The binder covered a mixed surface on its target: a greasy patch shared by two helices, a stretch of exposed backbone where one helix ended, and an acidic rim. The target was segregation and condensation protein B from Campylobacterales, a protein involved in chromosome organization; the sequence used may be only one domain of it. Structures and outcomes alike were computed, and nothing here was measured at the bench.

Target sequence: MNDEEINIMVLLLAISKMENNETLKDVMFQLENAGAFSLKESKKLIKELKNNKLIIDDKLSFSGIQKAKEAEKFFKI

Starting antibody Fv, heavy chain (HC) and light chain (LC): VH: EVKLVESGPELKKPGETVKISCKASGFNRYLDNINWVKQAPGKGLKWMGWIRLSKSKTTYADDFKGRFAFSLETSASTAYLQINNLKNEDTATYFCARLTVIDGALDYWGQGTTLTVSS VL: DIVMTQAPATLSVTPGDRVSLSCRASQSIRKYVYWYQQKSHESPRLLLKYAKEPESGIPSRFSGSGSGSDFTLTINSVEPEDVGMYYCQNNFPGLVTFGGGTKLEIK

Predicted structure:
């Protein structure tokens, strides 16, 4: 398990908790302020998640939701 | 169960150094950070900063850049707050508290460490 | 830096009263307000996340409202055990900031 894989799981979890009035940018600010990873890293990972179709129209796809559930299981939350 | 246990009360003189510990159990080293919060007698809560459990990365509030240092001993699951060159105004209760990076809440708190700095 | 202003500073009430505690941010912080209760000689306890989401185990008489810059903690029917300090806290878009607190006391 490398740092990028962990950061992807953290980001998916954070996105899965978004409410309708939140944006991906709001999530990225929260993660940086909490010390997870930088805004620059978040932008890189978002691009990767979009390319892999885990994010569609700034929301988790069905496969994105399944990956977020896997992350919950991995972190035992 | 998430639990934070802080070290006992400290009595110090100005100019001395103190190191307060916060043993964290039941935390997720990938998701959690430890925040430090100061409460002077009869005063409100003042956020001091955090230390990231997975990388020992730190952030300090502006008023706490200088004499204050956060550190972590991962093998003992223990965070530390060190205050150098103690001043009378450092007299306070110091809390450690957990924040998970996926939400913004300080959901678990230590019992507080009372520090008294007097001549 | 975000300034969190709480009002009133002290609120004296009778058990059974419905009370409201105000928390105002110096700029929009969306939903990112958290409420804490601190009883005398105790550590703070998380009451509400995201302005209105109760933490597990919090009595139903505690509720929250607001978004943007104006937030309210409501205690529908105050009980004697609710005496203590109440703090709001924000961490968006900046770092953690607490309000000055509201003291709740029984007449």
């Amino acid at each position: 398990m490398n740092d990028e894989e962990i950061n992807i799981m953290v980001l998916l979890l954070a996105i899965s908790k978004m409410e309708n009035n939140e944006t991906l940018k709001d999530v990225m600010f929260q993660l940086e302020n909490a010390g997870a990873f930088s805004l620059k890293e978040s932008k890189k990972l978002i691009k990767e998640l979009k390319n892999n179709k885990l994010i569609i129209d700034d929301k988790l796809s069905f496969s994105g939701i399944q990956k977020a559930k896997e992350a919950e299981k991995f972190f035992k939350i | 169960e998430v639990k934070l246990v802080e070290s006992g009360p400290e009595l110090k003189k100005p100019g001395e150094t103190v190191k307060i510990s916060c043993k964290a159990s039941g935390f997720n080293r990938y998701l959690d950070n430890i925040n430090w919060v100061k409460q002077a007698p009869g005063k409100g809560l003042k956020w001091m900063g955090w230390i990231r459990l997975s990388k020992s990365k730190t952030t300090y509030a502006d008023d706490f850049k200088g004499r204050f240092a956060f550190s972590l001993e991962t093998s003992a699951s223990t965070a530390y707050l060190q205050i150098n060159n103690l001043k009378n105004e450092d007299t306070a209760t110091y809390f450690c508290a957990r924040l998970t990076v996926i939400d913004g809440a300080l959901d678990y708190w230590g019992q507080g460490t009372t520090l008294t700095v007097s001549s | 830096d975000i300034v969190m202003t709480q009002a009133p500073a002290t609120l004296s009430v009778t058990p059974g009263d419905r009370v409201s505690l105000s928390c105002r941010a110096s700029q929009s912080i969306r939903k990112y307000v958290y409420w804490y209760q601190q009883k005398s000689h105790e550590s703070p306890r998380l009451l509400l996340k995201y302005a209105k989401e109760p933490e597990s185990g919090i009595p139903s008489r505690f509720s929250g409202s607001g978004s943007g810059s104006d937030f309210t903690l409501t205690i529908n029917s105050v009980e004697p055990e609710d005496v203590g300090m109440y703090y709001c806290q924000n961490n968006f878009p900046g770092l953690v900031t607490f309000g000055g607190g509201t003291k709740l006391e029984i007449k």

Residues were numbered sequentially along each chain. In the modelled starting complex, HC Y30 and HC L31 covered target residues I6, F74, F75 and I77, while HC K55 formed a salt bridge with D3. HC L99, V101 and I102 lay against A34, A36, L13 and K17. Where the helix ended, the side chains of HC N33, W50 and R52 hydrogen-bonded to the backbone of A34, N33 and G35, and the backbones of LC P93 and G94 bonded to N33. LC R30 and LC K31 faced the acidic residues D26, E19 and E22, LC Y32 met E22 and Q30, and LC F92 rested on D26 and F29. Each trial below was compared with the template, meaning the best design so far.

## Trial 1: HC I102L

The substitution was HC I102L, in the third heavy-chain loop (CDR-H3). In the template, I102 lay against target residues L13 and K17.

Adding I102L to the binder was predicted to make binding no different, and the template stayed as it was. L102 kept its contact with L13 but lost the one with K17. Isoleucine and leucine are equally greasy and equal in size, which probably explains the small effect.

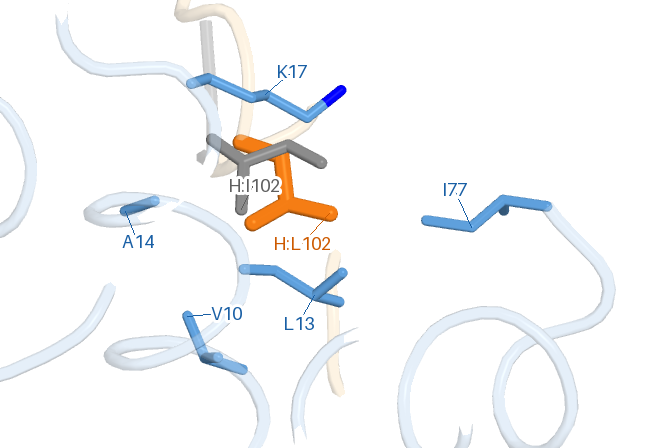
Close-up of HC I102L with target residues V10, L13, A14, K17 and I77; the old side chain is gray, the new one orange and the target blue. Each close-up shows one of several predicted models, with close polar atoms joined by dashes; the text follows the consensus of the predictions, so the two can differ.

## Trial 2: HC D103L

Next to that position in CDR-H3, HC D103L replaced an acidic side chain with a greasy one. D103 had made only marginal contact with Q30 of the target.

With D103L introduced, the predicted verdict for binding was no change, and the template was retained. L103 touched Q30 as lightly as D103 had, although HC V101 gained a contact with L31 of the target. A side chain at the margin of the interface probably had little to lose or gain.

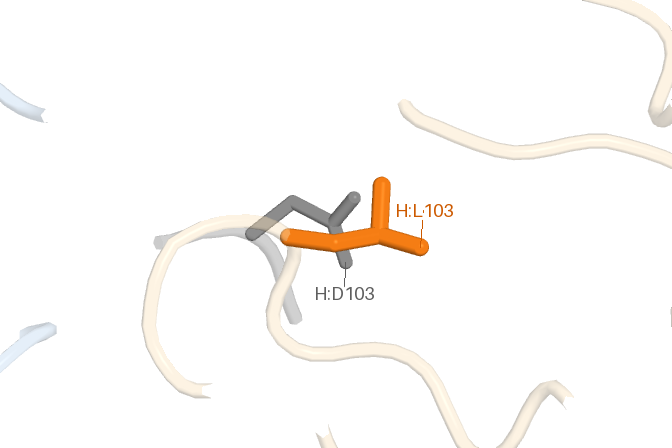
Close-up of HC D103L, where no target residue is close enough to be drawn.

## Trial 3: LC F92W

LC F92W exchanged one aromatic side chain for a larger one in the third light-chain loop (CDR-L3). F92 had rested on D26 and F29.

Per the run, F92W appeared to be neutral in the predicted ranking, so the template did not change. W92 kept both contacts and added Q30, while HC L31 lost its contact with I77, some distance away. The likely reason is that tryptophan preserved the aromatic, greasy character of the position.

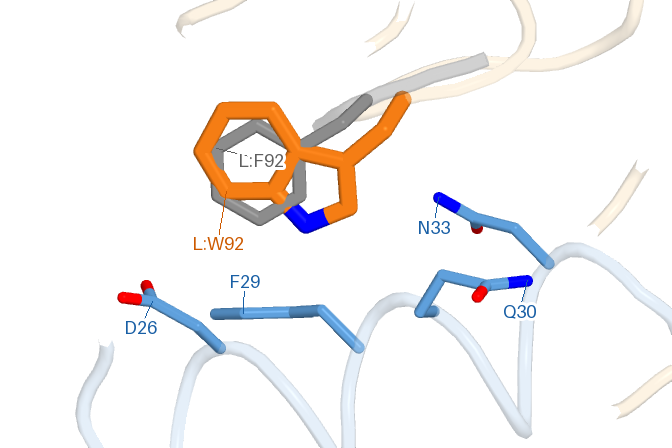
Close-up of LC F92W with target residues D26, F29, Q30 and N33.

## Trial 4: LC N91Q

LC N91Q lengthened a polar side chain in CDR-L3. N91 had only grazed Q30 and N33.

Adding N91Q was expected to make binding no different, and it was not carried forward. Q91 brushed the same two residues and A34 besides. Elsewhere, the backbone of HC V101 gained a hydrogen bond to Q30, and the side chain of LC K31 gained one to the backbone of K17 but gave up its salt bridge with E19. Glutamine has the same amide group as asparagine, which may be why so little changed.

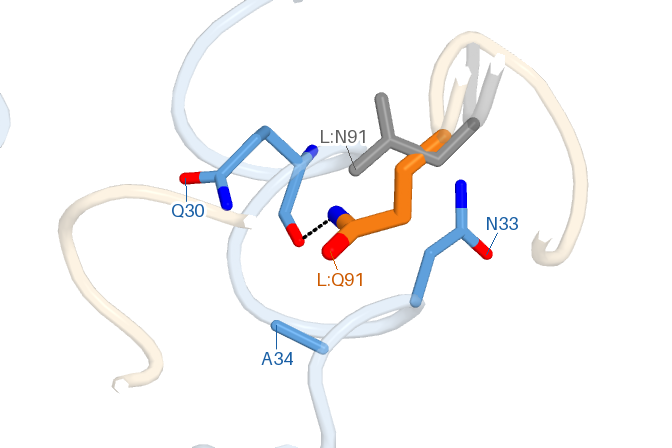
Close-up of LC N91Q with target residues Q30, N33 and A34.

## Trial 5: LC Y32S

In the first light-chain loop (CDR-L1), LC Y32S cut a large aromatic side chain down to a small polar one. Y32 had hydrogen-bonded to E22 and lain against Q30.

With Y32S in place, the predicted verdict for binding was again no change, and the template kept Y32. S32 had no lasting contact with the target, and LC K31 lost its contact with E19 and its salt bridges with E19 and E22. The only gain was a hydrogen bond from the backbone of HC I102 to Q30. The contacts do not explain why losses on this scale left the ranking level.

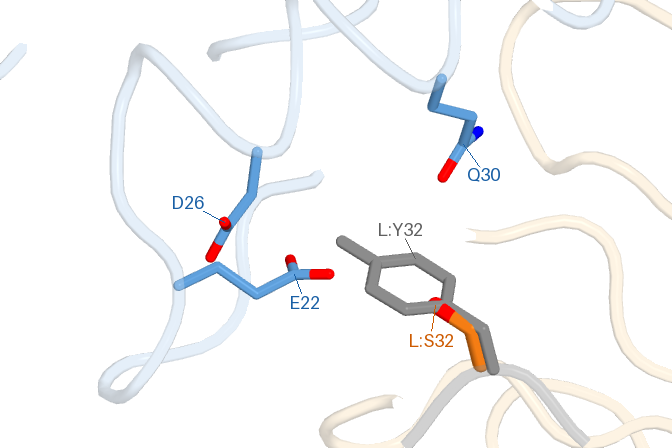
Close-up of LC Y32S with target residues E22, D26 and Q30.

## Trial 6: HC L99W

HC L99W put a bulky aromatic side chain into CDR-H3, where L99 had packed against A34.

Per the run, L99W appeared to be neutral for predicted binding, and the template stayed the same. W99 still covered A34 and also hydrogen-bonded to its backbone. HC V101 reached G35 and LC F92 reached Q30, while HC L31 lost I77. Tryptophan is greasy enough to replace leucine against A34, which may be why the change was tolerated.

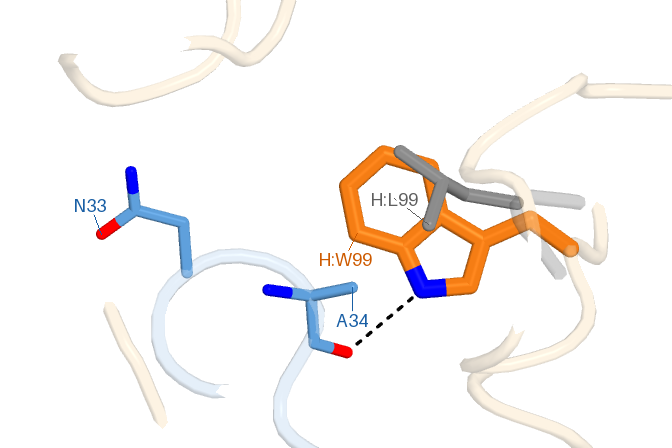
Close-up of HC L99W with target residues N33 and A34.

## Trial 7: HC L31V

HC L31V shortened a greasy side chain in the first heavy-chain loop (CDR-H1). L31 had packed against F75 and I77.

Adding L31V was predicted to make binding tighter, by a plain margin, and V31 entered the template. V31 kept F75 but not I77. Around it, HC V101 gained V10, HC I102 exchanged K17 for F75, and LC R30 gained E22, whereas HC Y30 lost F75 and HC R52 lost its packing on G35. The smaller side chain perhaps left room near F75 for neighboring residues to resettle.

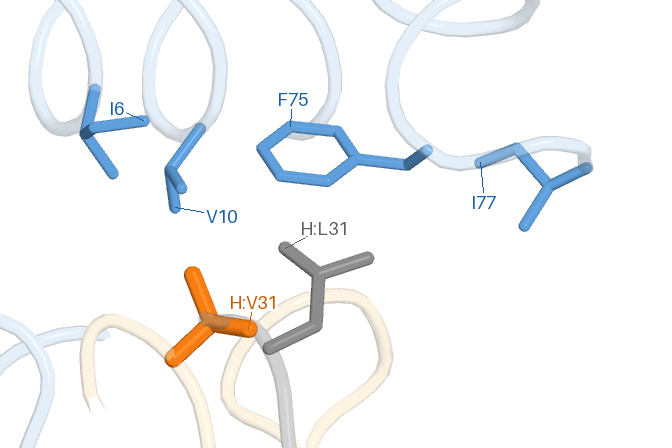
Close-up of HC L31V with target residues I6, V10, F75 and I77.

## Trial 8: HC N33L

HC N33L replaced a polar side chain in CDR-H1 with a greasy one. The side chain of N33 had hydrogen-bonded to the backbone of A34.

With N33L introduced, the predicted verdict was impairment, of plain size, and the template kept N33. L33 packed against G35, but its own hydrogen bond was gone, and so was the one from HC W50 to the backbone of N33 on the target. Leucine's side chain cannot form hydrogen bonds, which probably left this backbone poorly satisfied.

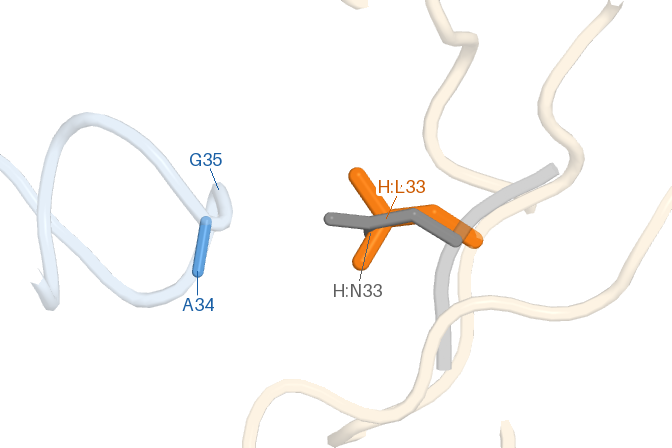
Close-up of HC N33L with target residues A34 and G35.

## Trial 9: HC I102L

HC I102L was tried again, this time with V31 in the template. I102 now lay against L13 and F75.

Per the run, I102L appeared to boost predicted binding, again plainly, and L102 joined V31 in the template. L102 held F75, added I77 and gave up L13, while its backbone gained a hydrogen bond to K17. The same exchange had been neutral beside L31, so its benefit probably depended on the altered surroundings rather than on leucine alone.

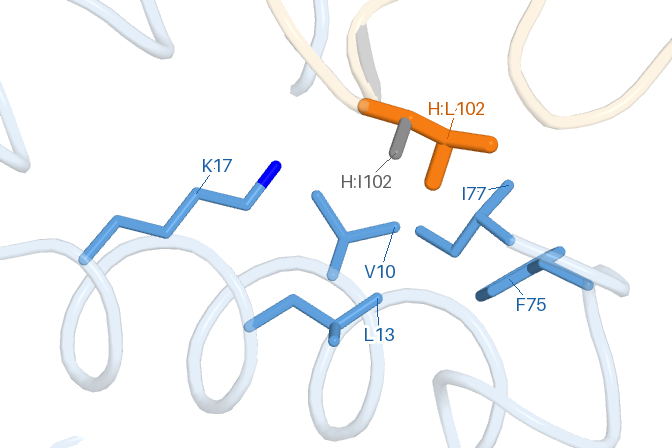
Close-up of HC I102L with target residues V10, L13, K17, F75 and I77.

## Trial 10: HC R52Y

HC R52Y replaced a charged side chain in the second heavy-chain loop (CDR-H2) with an aromatic one. The side chain of R52 had hydrogen-bonded to the backbone of G35 and A36.

Adding R52Y was predicted to make binding much weaker, and R52 remained in the template. Y52 packed against G35 and A36 without those hydrogen bonds. HC Y30, W50 and V101 gained contacts with F75, A34 and L31, but HC L99 lost A34, V101 lost V10, and the backbone of L102 lost K17. Packing apparently did not make up for the lost polar contacts.

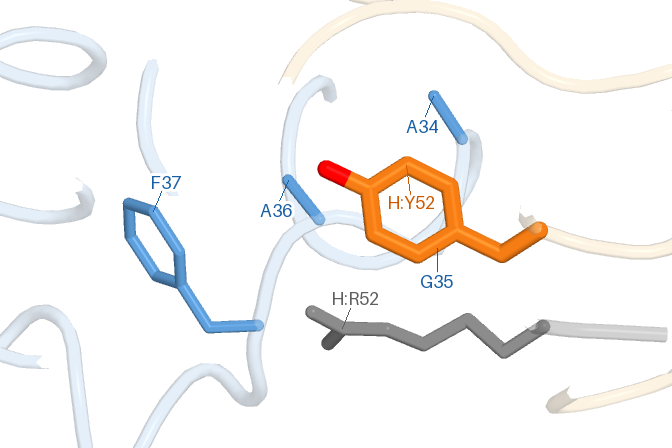
Close-up of HC R52Y with target residues A34, G35, A36 and F37.

## Trial 11: LC F92I

LC F92I replaced the aromatic ring in CDR-L3 with a smaller, branched greasy side chain. F92 now rested on D26, F29 and Q30.

With F92I introduced, the predicted verdict was severe impairment, and the template kept F92. I92 only skimmed N33. The hydrogen bonds from HC W50 to the backbone of N33 and from LC R30 to the backbone of N21 also disappeared. Since tryptophan had been tolerated here, the position probably needed a broad aromatic side chain, not just a greasy one.

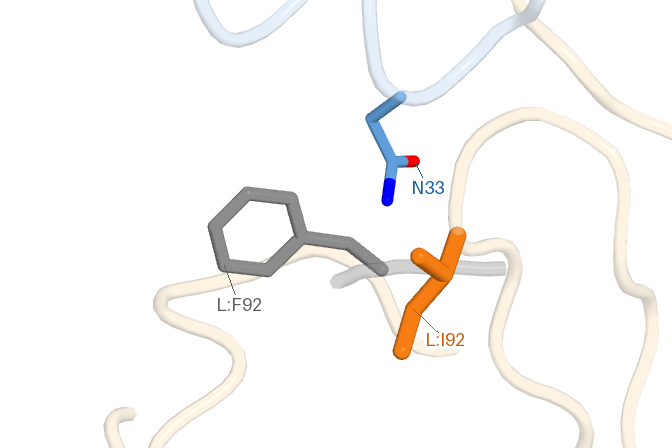
Close-up of LC F92I with target residue N33, the old binder being laid onto the new pose.

## Trial 12: HC L99Y

HC L99Y placed a different aromatic side chain at the CDR-H3 position where L99 packed against A34.

Per the run, L99Y appeared to compromise predicted binding badly, and L99 stayed in the template. Y99 still packed against A34. The losses lay elsewhere: the hydrogen bond from HC W50 to the backbone of N33, the contact of HC V101 with V10, and that of LC Y50 with K17. Tryptophan had been neutral here in the earlier template, so neither bulk nor aromaticity alone explains the drop.

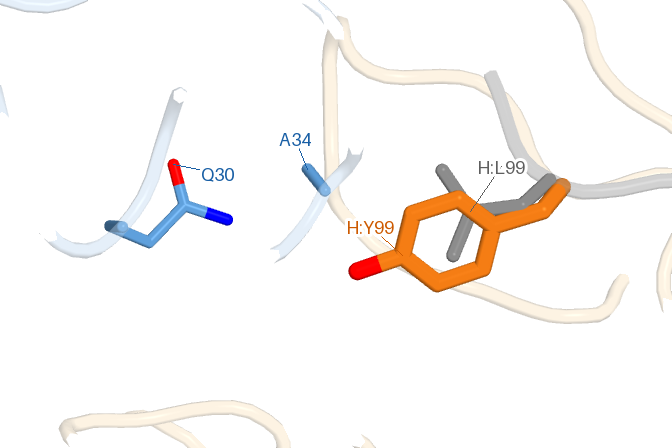
Close-up of HC L99Y with target residues Q30 and A34.

## Trial 13: HC N33L

HC N33L was repeated in CDR-H1, with both V31 and L102 now in the template. N33 still hydrogen-bonded to the backbone of A34.

Adding N33L was predicted to make binding weaker, again plainly, and N33 was kept. L33 again settled against G35, and the hydrogen bonds from position 33 and from HC W50 were both lost. HC V101 also lost A34, and LC R30 lost its packing on N21. The loss of a polar side chain facing exposed backbone remained the likeliest reason.

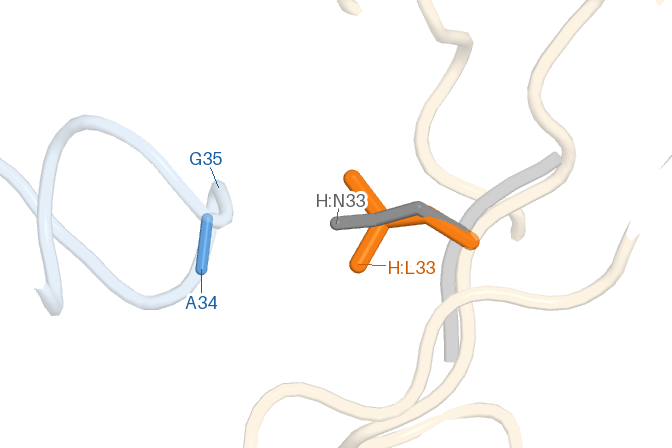
Close-up of HC N33L with target residues A34 and G35.

## Trial 14: HC Y30D

HC Y30D exchanged a large aromatic side chain in CDR-H1 for a small acidic one. In the template, Y30 lay against I6 alone.

With Y30D introduced, the predicted verdict was improvement, of plain size, and D30 joined V31 and L102 in the template. D30 kept its contact with I6 but sat close to D3, which carries the same negative charge. That proximity would normally be unfavorable, so the contacts do not explain the gain.

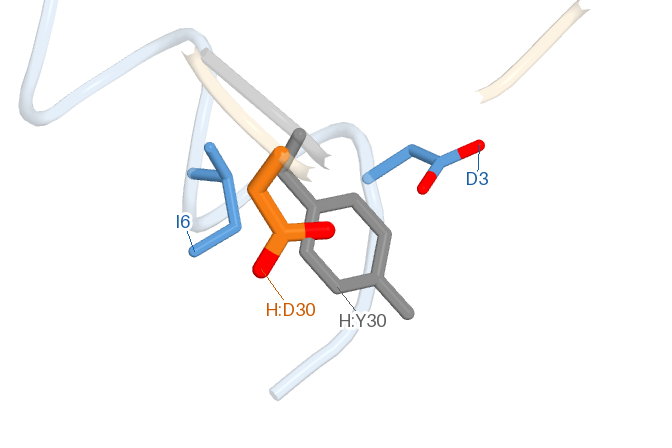
Close-up of HC Y30D with target residues D3 and I6.

## Trial 15: LC F92I

LC F92I was repeated with D30 in the template. F92 still covered D26, F29 and Q30.

Per the run, F92I appeared to compromise predicted binding, once more by a large margin, and F92 was retained. I92 again had only a slight touch on N33. HC L102 gained V10 but lost its backbone hydrogen bond to K17, and the bonds from HC W50 to N33 and LC R30 to N21 vanished. As before, isoleucine probably could not replace the aromatic surface.

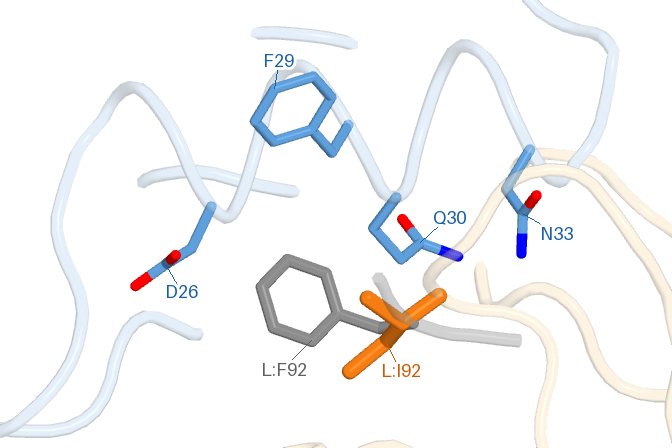
Close-up of LC F92I with target residues D26, F29, Q30 and N33.

## Trial 16: LC L95Y

LC L95Y introduced an aromatic side chain with a hydroxyl group in CDR-L3, where L95 packed against N33.

Adding L95Y was predicted to make binding no different, and the template kept L95. Y95 packed against N33 just as L95 had, and no other contact changed. Either side chain could apparently cover that one residue.

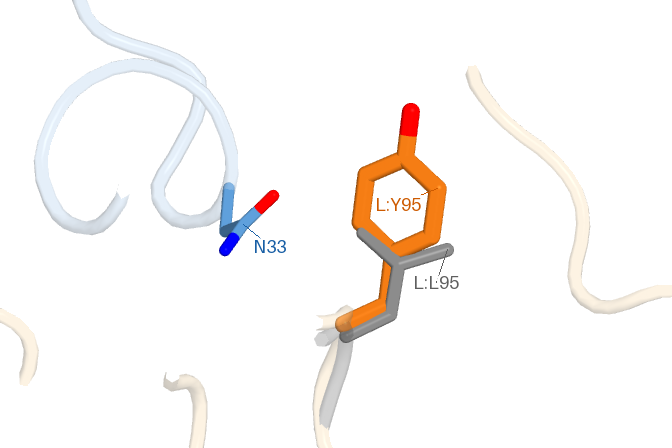
Close-up of LC L95Y with target residue N33.

## Trial 17: LC K31V

LC K31V removed a positive charge from CDR-L1. K31 had formed a salt bridge with E22, packed against E19 and E22, and hydrogen-bonded through its side chain to the backbone of K17.

With K31V introduced, the predicted verdict was severe impairment, and K31 was kept. V31 of the light chain touched N21 only faintly. LC P93 gained F29, but HC L102 lost its backbone bond to K17, LC R30 lost its packing on N21, and LC Y50 lost K17. An uncharged valine could not pair with the acidic rim, which is the probable reason.

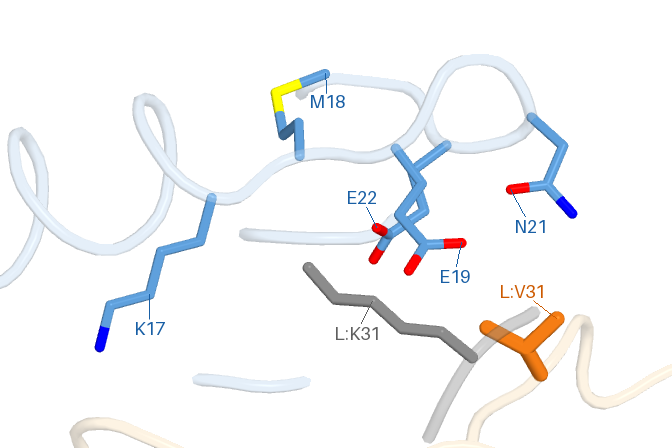
Close-up of LC K31V with target residues K17, M18, E19, N21 and E22.

## Trial 18: LC R30E

LC R30E reversed a charge in CDR-L1. R30 had formed a salt bridge with D26, packed against N21 and E22, and hydrogen-bonded through its side chain to the backbone of N21.

Per the run, R30E appeared to compromise predicted binding by a large margin, and R30 was kept. The modelled pose shifted, and E30 lay against F29. HC V101 and L102 gained contacts with G35, V10 and L13, but HC N33, W50 and R52 lost hydrogen bonds to the backbone of A34, N33 and A36. A negative side chain beside D26 and E22 would be repelled, which probably disturbed the whole arrangement.

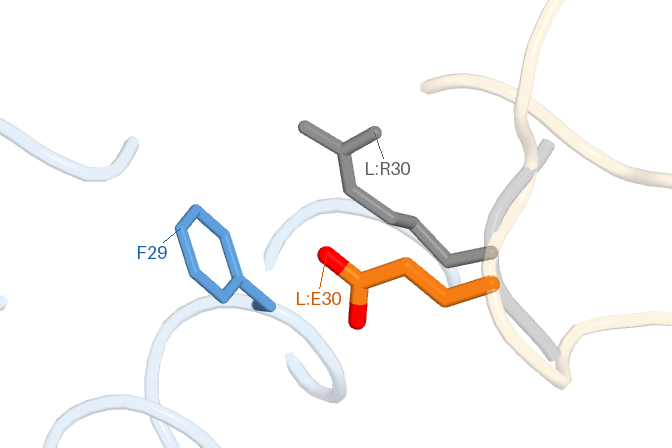
Close-up of LC R30E with target residue F29, the old binder being laid onto the new pose.

## The final design

The best design was therefore the template left after trial 14, carrying HC L31V, I102L and Y30D. It was predicted to bind far better than the starting antibody, with a confidently modelled interface.

Final sequence: VH: EVKLVESGPELKKPGETVKISCKASGFNRDVDNINWVKQAPGKGLKWMGWIRLSKSKTTYADDFKGRFAFSLETSASTAYLQINNLKNEDTATYFCARLTVLDGALDYWGQGTTLTVSS VL: DIVMTQAPATLSVTPGDRVSLSCRASQSIRKYVYWYQQKSHESPRLLLKYAKEPESGIPSRFSGSGSGSDFTLTINSVEPEDVGMYYCQNNFPGLVTFGGGTKLEIK

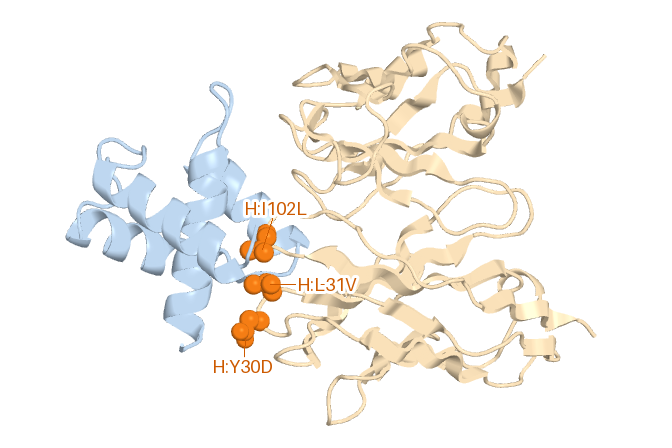
The whole final complex, with the target pale blue, the binder pale orange and the side chains that differ from the start shown as orange spheres.

## What this target wants from a binder

At the exposed backbone from N33 to A36, the predictions favored polar side chains that could hydrogen-bond: HC N33, where leucine was costly twice, and HC R52, where tyrosine was very costly. HC W50 and the backbones of LC P93 and G94 also bonded there, but were never varied.

At the acidic rim, they favored positive charge. LC R30 met D26 and LC K31 met E22; reversing the first charge or removing the second was predicted to be severely harmful. Beside them, LC F92 called for a broad aromatic side chain over D26 and F29: tryptophan was tolerated, isoleucine was not.

On the greasy patch, compact side chains did well. Valine at HC 31 was favored, and leucine at HC 102 helped only once that valine was present. HC L99 was best left alone, since tryptophan was neutral in the first template and tyrosine very harmful in a later one. Aspartate at HC 30 was favored despite its closeness to D3, a result better noted than generalized.

HC D103 and LC N91, Y32 and L95 each tolerated the one substitution tried. The main things to avoid, on these predictions, were greasy or aromatic replacements for the side chains that bonded to exposed backbone, and the loss of positive charge facing the acidic rim.